# Mutations in a minibinder against a pyrroline-5-carboxylate reductase domain

The target was a eukaryotic pyrroline-5-carboxylate reductase catalytic N-terminal domain-containing protein.

Target sequence: MSVADAIKNTDVIIVAVPSVHDDAGIKTVADSLLGPNAAGKVIIDTTNPLNSYPNLEVRWREGTSAGEVLAAALPNSVVYKAFNTVGVEHMSHPDGSLITGQQLSMLFCGGPERLEEVEEVISAVGFDPAYVGPIRYARNLEAMAELWLHLGVPGAGTAHKWGRNFHFQALRKPPQ

Starting binder sequence: MRKYLIITNKEKIMIFFVKKLAKFIKDGSKVQVIFLGKKSKKKKLKKILSEGKFINLIVKDFF

Co-folded model of the target and the binder:
Amino acid sequence: MSVADAIKNTDVIIVAVPSVHDDAGIKTVADSLLGPNAAGKVIIDTTNPLNSYPNLEVRWREGTSAGEVLAAALPNSVVYKAFNTVGVEHMSHPDGSLITGQQLSMLFCGGPERLEEVEEVISAVGFDPAYVGPIRYARNLEAMAELWLHLGVPGAGTAHKWGRNFHFQALRKPPQ
Amino acid sequence: MRKYLIITNKEKIMIFFVKKLAKFIKDGSKVQVIFLGKKSKKKKLKKILSEGKFINLIVKDFF
Repeated sequence: MSVADAIKNTDVIIVAVPSVHDDAGIKTVADSLLGPNAAGKVIIDTTNPLNSYPNLEVRWREGTSAGEVLAAALPNSVVYKAFNTVGVEHMSHPDGSLITGQQLSMLFCGGPERLEEVEEVISAVGFDPAYVGPIRYARNLEAMAELWLHLGVPGAGTAHKWGRNFHFQALRKPPQ
Repeated sequence: MRKYLIITNKEKIMIFFVKKLAKFIKDGSKVQVIFLGKKSKKKKLKKILSEGKFINLIVKDFF
């Protein structure tokens, strides 16, 4: 089975590839890795497009984001951004001890088509899905990943250091 | 039932998503993996995955 055949025979694609450095790199992922068989698929971009340590800053700024560039390169796909604001420790074992009686939040954006399919994936991995809006909000999620790294990773940026055992939790009431 | 594809260059990410999506395999869902790396890794990766669930694995040298 080829890569193209695997993509054709799939509904939801989780993209956890190395971050690229510019729009051309994103277009290579869209055109060469995913290709035309990505049409009609849900694409979950999990990447954090950051420059090198110790800066670890988002590469797309000023009214854009890597998530938005990917969505524009895949106009016939449904693109989401998820899994990018959580430390690897909590990804492996979402630590419910940080908050009693709740799963840790997973903020995500994109679509809004086929939202329930992305919520199902997030729930299956053990998080509470917290939809924030269309792919325009990838700017904010990528910036939150930068903030997470600056708070959690020694030497990253100039933020006050919290260590790695924390989580950005969305405490909210469901709409009535 | 849904068909899932995980595309990654990291063994830990591959294992994480496969393991967590195991519920969907049991209910008729399918999980496929495209691992971005050297084809020589295929035996190791297949052995890791065979201890969990039935998964289709492709190894591609892309980056």

All structures and effects on binding described here were predicted by computation, and none was measured in a laboratory.

## The binder's first helix and sheet

The first candidate changed Phe16 to Leu in the binder's first helix, where the ring lay against the target's Met91, Ser92 and Val125. If tested, it should come out about level with the starting sequence, which remained the working design. Leucine retained Met91 and Ser92 but lost Val125, while the binder's Phe17 picked up Met91. A smaller hydrophobic side chain apparently sufficed here.

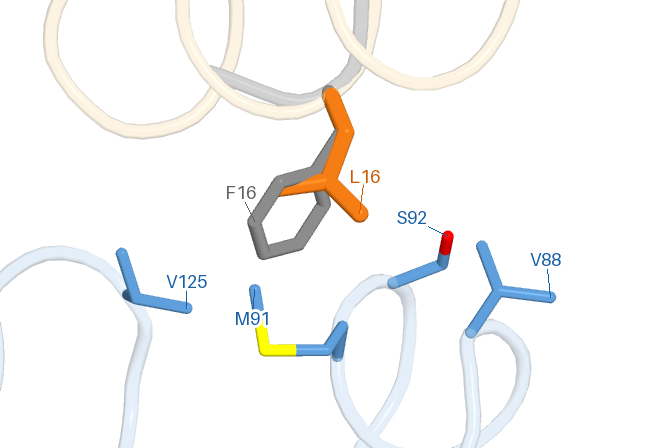
Phe16 to Leu beside target Met91, Ser92 and Val125, with the old side chain gray, the new one orange and target residues blue. The close-ups each come from a single predicted structure, whose polar contacts are dashed; the discussion ignores those that don't recur across predictions.

The second candidate combined Tyr4 to Trp, Ile58 to Thr and Lys60 to Pro. In the binder's first strand, Tyr4 touched target Val12 and Val121; in its third, Ile58 touched target Met1 and Val3, and Lys60 also met Val3. The model estimated that these mutations greatly diminished binding. Trp4 added target Glu120, but positions 58 and 60 lost steady contact, and the binder's Arg2 lost its salt bridge to target Glu117. Uncovering Val3 and placing proline in a strand were plausible causes, though neither was isolated.

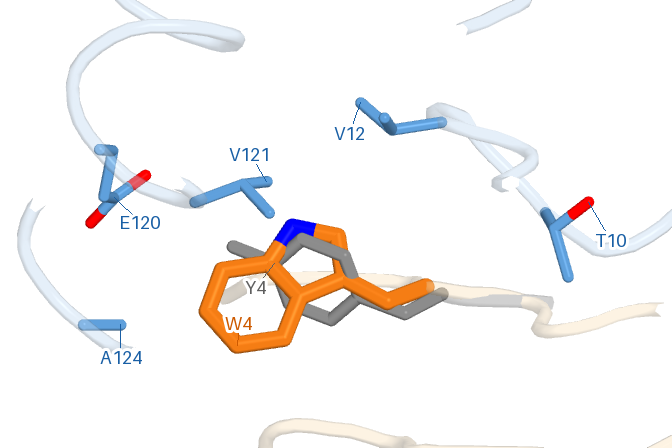
Tyr4 to Trp near target Val12, Glu120 and Val121.

## The target's N-terminal segment

The third candidate changed Gln32 to Phe in the binder's second strand. The glutamine rested on target Ala6 and hydrogen-bonded to that residue's backbone and to Thr10. Predicted binding improved, and this became the working design. The ring gave up the hydrogen bonds and packed against target Met1, Ala6 and Thr10, while the binder's Ile34 also reached Ala6. Covering this largely nonpolar patch was probably worth more than polar bonds that water could replace.

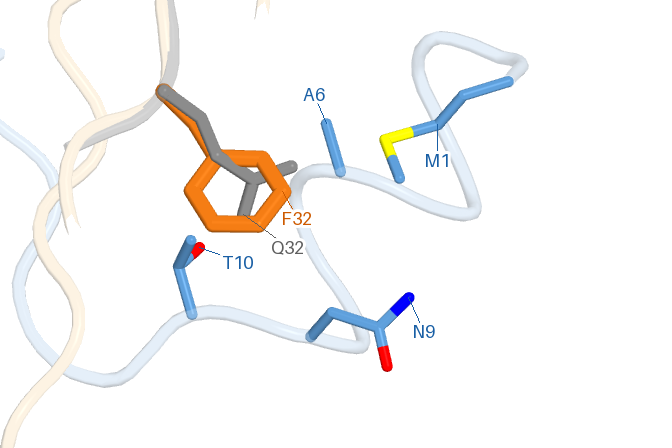
Gln32 to Phe among target Met1, Ala6, Asn9 and Thr10.

The fourth candidate changed the binder's Ile58, which contacted target Met1 and Val3, to Val. With this mutation, the modelled complex seemed more loosely bound. Valine kept both partners and added target Ser2, so the contacts offered no simple explanation. A hydrogen bond that the working design made from binder Tyr4 to target Glu120 disappeared, and the shorter side chain may also have fitted less snugly.

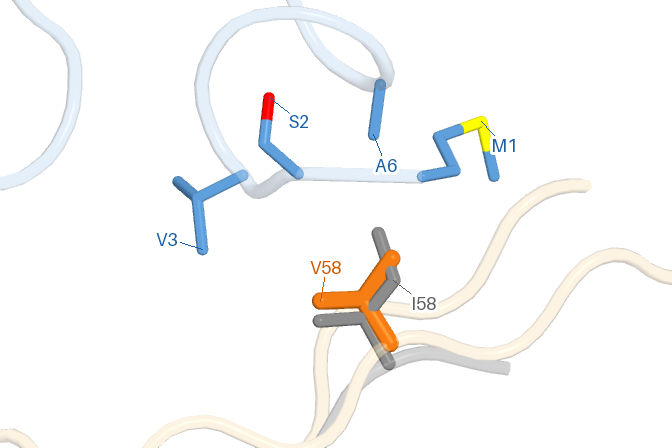
Ile58 to Val beside target Met1, Ser2 and Val3.

## The binder's C-terminal loop and other sites

The fifth candidate changed Phe62 to Ile in the binder's C-terminal loop, where the ring lay on target Thr28, Ser32 and Leu33. The prediction was a worse binder. Ile62 made no steady contact, and the binder's Leu36 also lost target Leu33. Hydrophobicity alone seemed insufficient, perhaps because reaching this helix required the length and flat face of a ring.

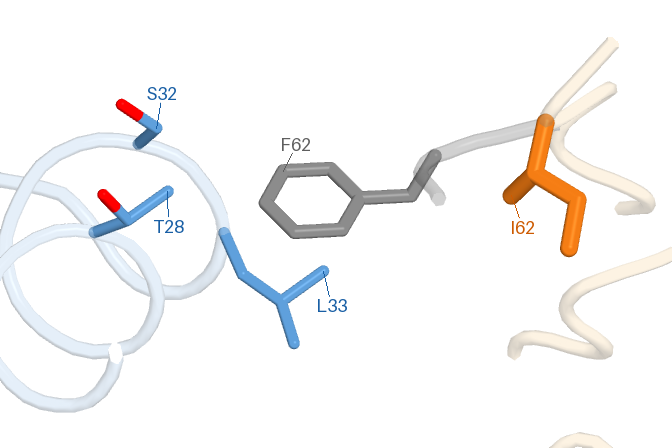
Phe62 to Ile near target Thr28, Ser32 and Leu33.

The sixth candidate combined Lys3 to Asn, Ile15 to Glu and Phe62 to Ile. The binder's Lys3, in the first strand, touched target Thr10 and made backbone hydrogen bonds with Asp11 and Val12. Its Ile15, in the first helix, had no steady partner, and Phe62 lay on the target helix around Leu33. One would expect this variant to bind more weakly than the working design. Asn3 preserved the lysine's contacts and added a hydrogen bond to the backbone of target Asn9, while Glu15 and Ile62 made no lasting contact. Losing Phe62, already unfavorable alone, could have accounted for the decline.

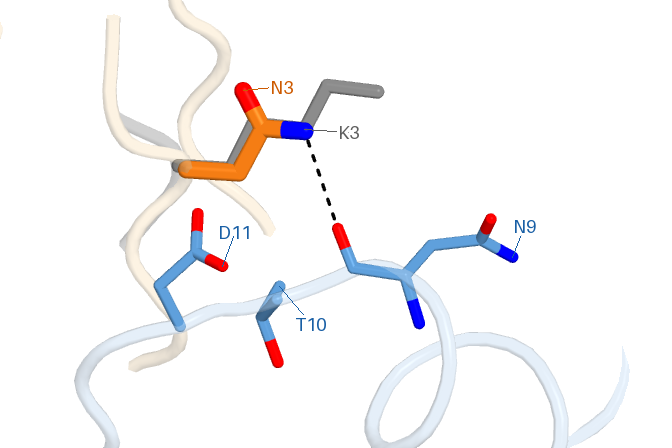
Lys3 to Asn beside target Asn9, Thr10 and Asp11.

The seventh candidate changed Leu45 to Phe in the binder's second helix, at a position with no steady target contact. If tested, it should fall far behind the working design. Phe45 did not engage the target either, yet binder Phe32 lost target Ala6 and binder Phe62 lost target Ser32. The effect was presumably indirect, with the larger ring possibly disturbing the binder's own packing.

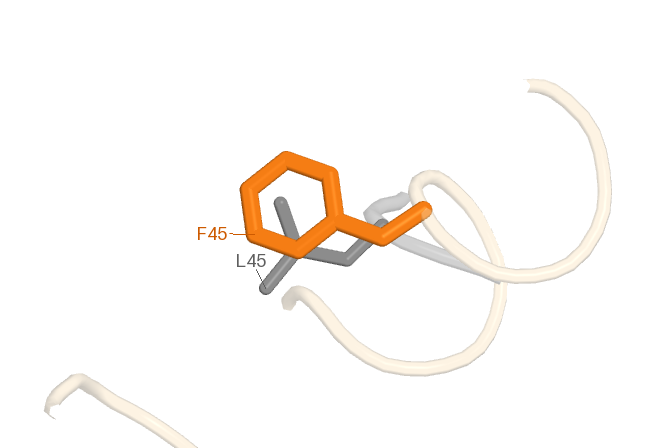
Leu45 to Phe, with no target residue close enough to be drawn.

The eighth candidate combined Lys3 to Asn, Lys44 to Arg and Phe62 to Ile. The binder's Lys3 ran alongside target Thr10 to Val12, Lys44 in its second helix had no regular partner, and Phe62 covered target Thr28, Ser32 and Leu33. The model estimated that binding diminished. Asn3 again bonded to target Asn9, Arg44 and Ile62 held no steady contact, and the binder's Phe63 lost target Pro18. A loosened C-terminal loop was again the likely explanation.

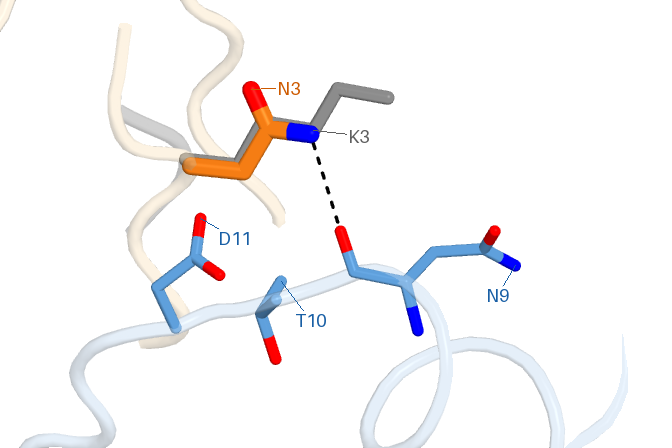
Lys3 to Asn with target Asn9, Thr10 and Asp11.

## The hydrophobic face of the first helix

The ninth candidate combined Asn9 to Phe, Ile13 to Asp and Phe17 to Ile. The binder's Asn9, in a loop, touched target Pro18. In the following helix, Ile13 met target Ala16, and Phe17 packed against target Ile14, Phe83 and Val125. With these mutations, the predicted complex seemed much more loosely bound. Phe9 spread over target Ala16 to Pro18, but the binder's Thr8 lost its hydrogen bond to the Ala16 backbone. Asp13 lay against target Val88, and Ile17 reached only target Met91 and Val125. A charge beside nonpolar surface and a poorly filled pocket may both have contributed.

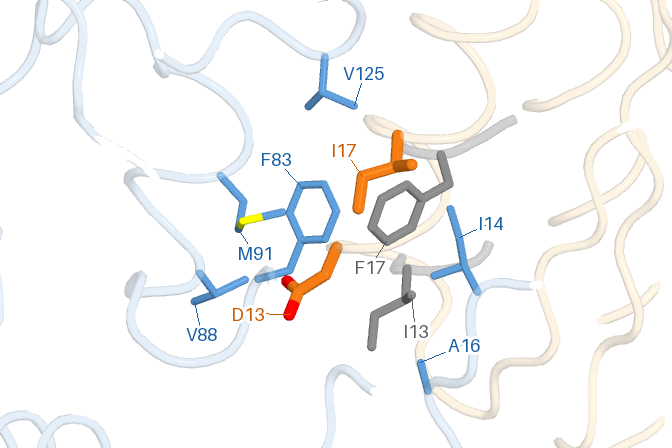
Phe17 to Ile and Ile13 to Asp near target Ile14, Ala16, Phe83, Val88, Met91 and Val125.

The tenth candidate combined Arg2 to Glu, Leu21 to Lys and Ile34 to Met. The binder's Arg2 formed salt bridges with target Glu117 and Glu120, Leu21 in the first helix grazed target Ile14, Val121 and Ala124, and Ile34 in the second strand covered target Val3 and Ala6. The prediction was a far worse binder. It could not be placed reliably on the target, so its contacts were unknown. Glu2 might have been repelled by the glutamates, and Lys21 would have brought charge into a nonpolar region.

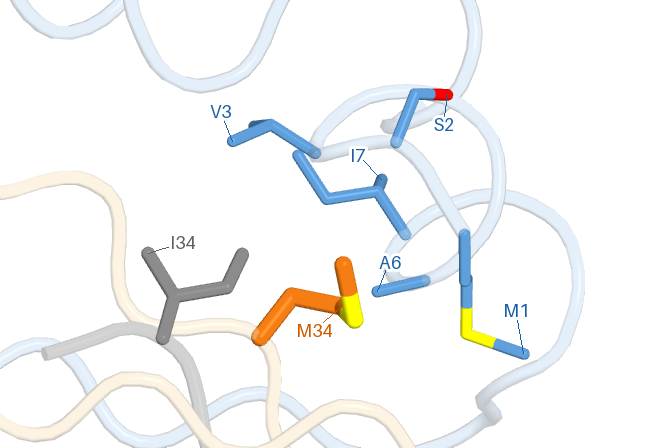
Ile34 to Met near target Val3 and Ala6, with the variant laid onto the working design's pose.

The eleventh candidate combined Ile6 to Gly, Phe17 to Tyr and Phe24 to Tyr. The binder's Ile6, in the first strand, brushed target Ile14. On the helix, Phe17 sat among target Ile14, Phe83 and Val125, and Phe24 lay on target Glu120 and Ala124. One would expect this variant to bind far more weakly than the working design. No dependable arrangement of the complex emerged. Glycine could have destabilized the strand, and a hydroxyl at position 17 may have been costly to bury.

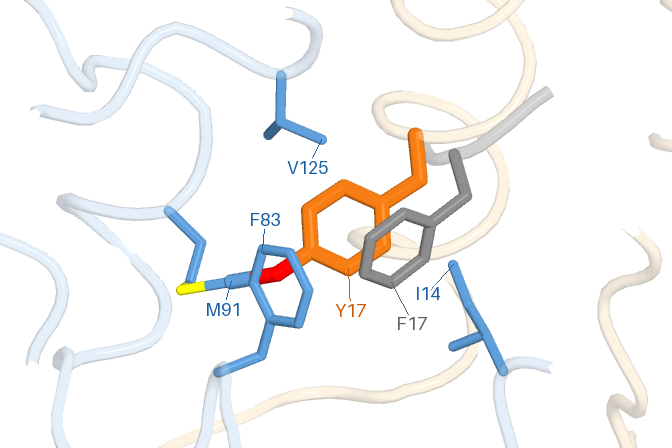
Phe17 to Tyr near target Ile14, Phe83, Met91 and Val125.

## The paired strand and its flanks

The twelfth candidate combined Lys3 to Asn, Tyr4 to Ile and Ile58 to Val. The binder's Lys3 paired with target Asp11 and Val12, Tyr4 touched target Val12 and Val121 and bonded to Glu120, and Ile58 met target Met1 and Val3. If tested, it should come out behind the working design. Asn3 added its bond to target Asn9 and Val58 added target Ser2, but Ile4 only skimmed the surface. Reduced packing at position 4 may have mattered, although Val58 had been unfavorable by itself.

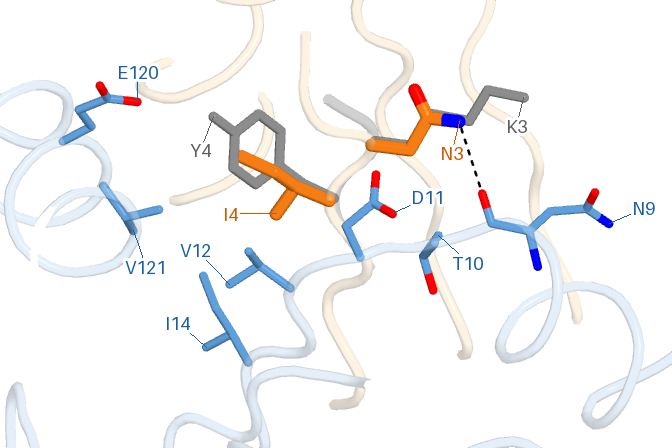
Lys3 to Asn and Tyr4 to Ile along target Asn9 to Val12, with Glu120 and Val121.

The thirteenth candidate combined Tyr4 to Lys, Phe62 to Met and Phe63 to Trp. The binder's Tyr4 bridged target Val12, Glu120 and Val121, while Phe62 lay on the target helix around Leu33 and Phe63 on target Pro18. The model estimated that binding was greatly diminished. The binder's position was too uncertain for contacts to be assigned. Altering aromatic anchors at both ends of the chain may have been responsible.

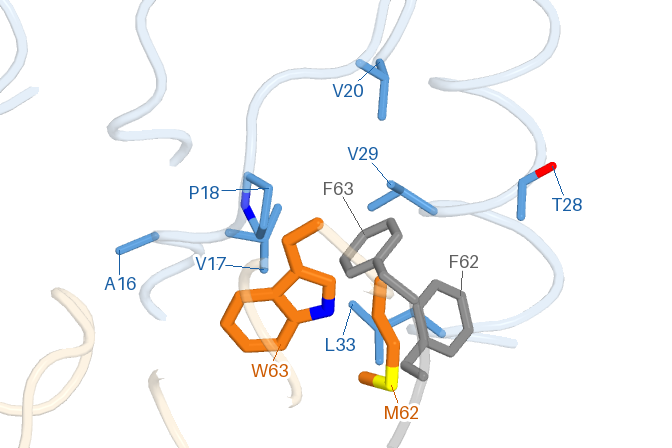
Phe63 to Trp and Phe62 to Met near target Pro18, Thr28 and Leu33, with the variant laid onto the working design's pose.

The fourteenth candidate combined Tyr4 to Asn, Ile7 to Val and Phe17 to Trp. The binder's Tyr4 covered target Val12 and Val121, Ile7 in the same strand touched target Ile13 and Val17, and Phe17 occupied the pocket by target Phe83. Predicted binding deteriorated sharply. Asn4 made only glancing contact, and Val7 kept its backbone bonds to target Ile14 and Ala16 but exchanged Ile13 for Leu33. Trp17 retained the pocket contacts and added target Val121. Thinner packing along the strand was one possible cause, and crowding by tryptophan another.

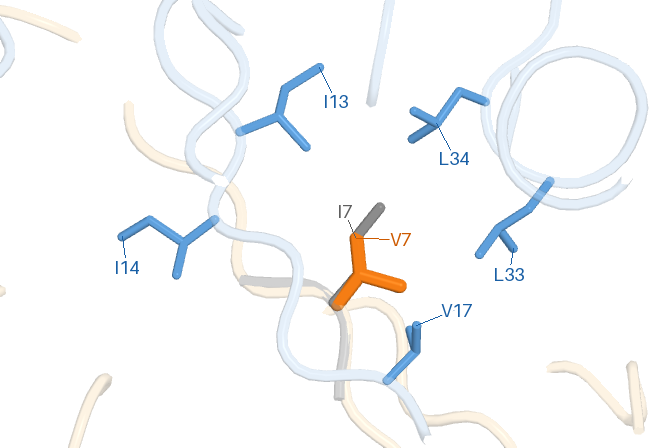
Ile7 to Val near target Ile13, Val17 and Leu33.

The fifteenth candidate combined Phe17 to Ile, Ile34 to Phe and Ile58 to Leu. The binder's Phe17 contacted target Ile14, Phe83 and Val125, Ile34 contacted target Val3 and Ala6, and Ile58 contacted target Met1 and Val3. With these mutations, the modelled complex seemed far more loosely bound. Among target residues, Ile17 touched only Met91, Phe34 only Val3 and Leu58 only Met1. The binder's Phe32 also lost target Met1 and Ala6. Since every replacement was hydrophobic, shape was the likely problem.

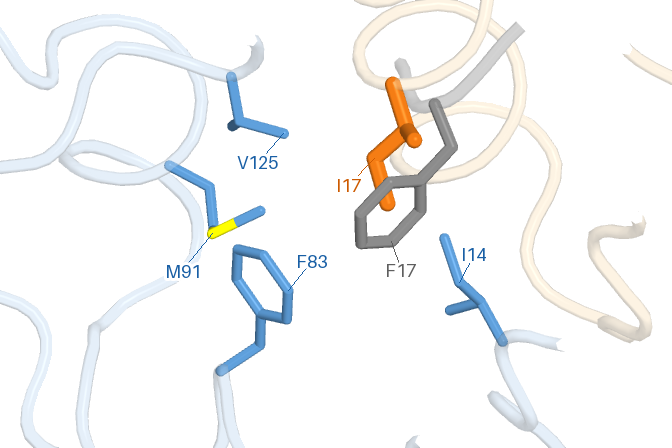
Phe17 to Ile near target Ile14, Phe83, Met91 and Val125.

The sixteenth candidate combined Lys3 to Asn, Gly52 to Phe and Lys53 to Gly. The binder's Lys3 lay along target Thr10 to Val12, whereas Gly52 in the second helix and Lys53 in the following loop had no steady target contact. The prediction was a better binder, which became the working design. Asn3 bonded to the backbone of target Asn9, binder Phe32 also reached that residue, and binder Lys23 met target Ala124. Phe52 and Gly53 still had no steady partner and may have acted through the fold. No single mutation could be credited, since Asn3 had previously appeared only alongside mutations that were unfavorable alone.

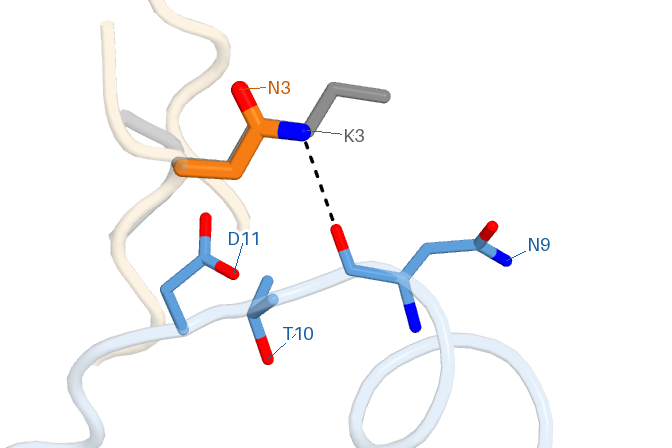
Lys3 to Asn next to target Asn9, Thr10 and Asp11.

## The overall interface

The sixteenth candidate was the best overall, with a confidently modelled interface and stronger predicted binding than the start. It carried Lys3 to Asn, Gln32 to Phe, Gly52 to Phe and Lys53 to Gly.

Final binder sequence: MRNYLIITNKEKIMIFFVKKLAKFIKDGSKVFVIFLGKKSKKKKLKKILSEFGFINLIVKDFF

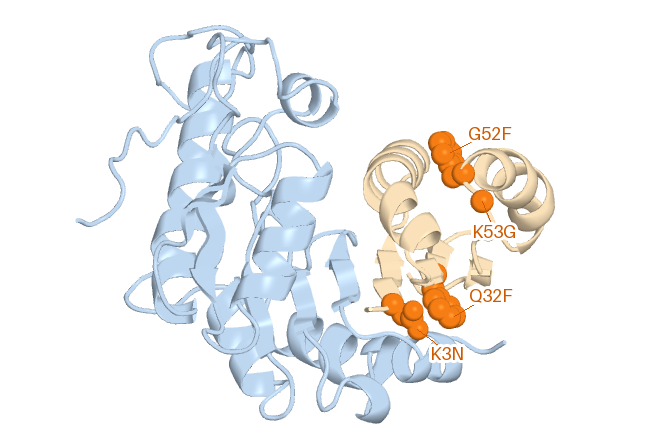
The whole final complex, with the target pale blue, the binder pale orange and side chains that differ from the start as orange spheres.

The predictions favored a binder whose residues 3 to 8 paired with target Asp11 to Ala16, with close nonpolar packing on either side. Single mutations supported Phe over Gln at binder position 32 and Ile over Val at 58, both on the target's N-terminal segment, and Phe over Ile at 62, against target Leu33. Position 16 accepted either Phe or Leu.

Evidence from combined mutations was less direct. It favored keeping the binder's Arg2 opposite target Glu117 and Glu120, Tyr4 over target Val12 and Val121, Ile7 against target Ile13, Phe17 in the pocket by target Phe83, and Ile34 on target Val3 and Ala6. Asn suited binder position 3 when accompanied by Phe52 and Gly53. The predictions argued against enlarging the binder's Leu45 to Phe and, more tentatively, against charges facing nonpolar patches, acid opposite the target's glutamates, and proline or glycine within the binder's strands.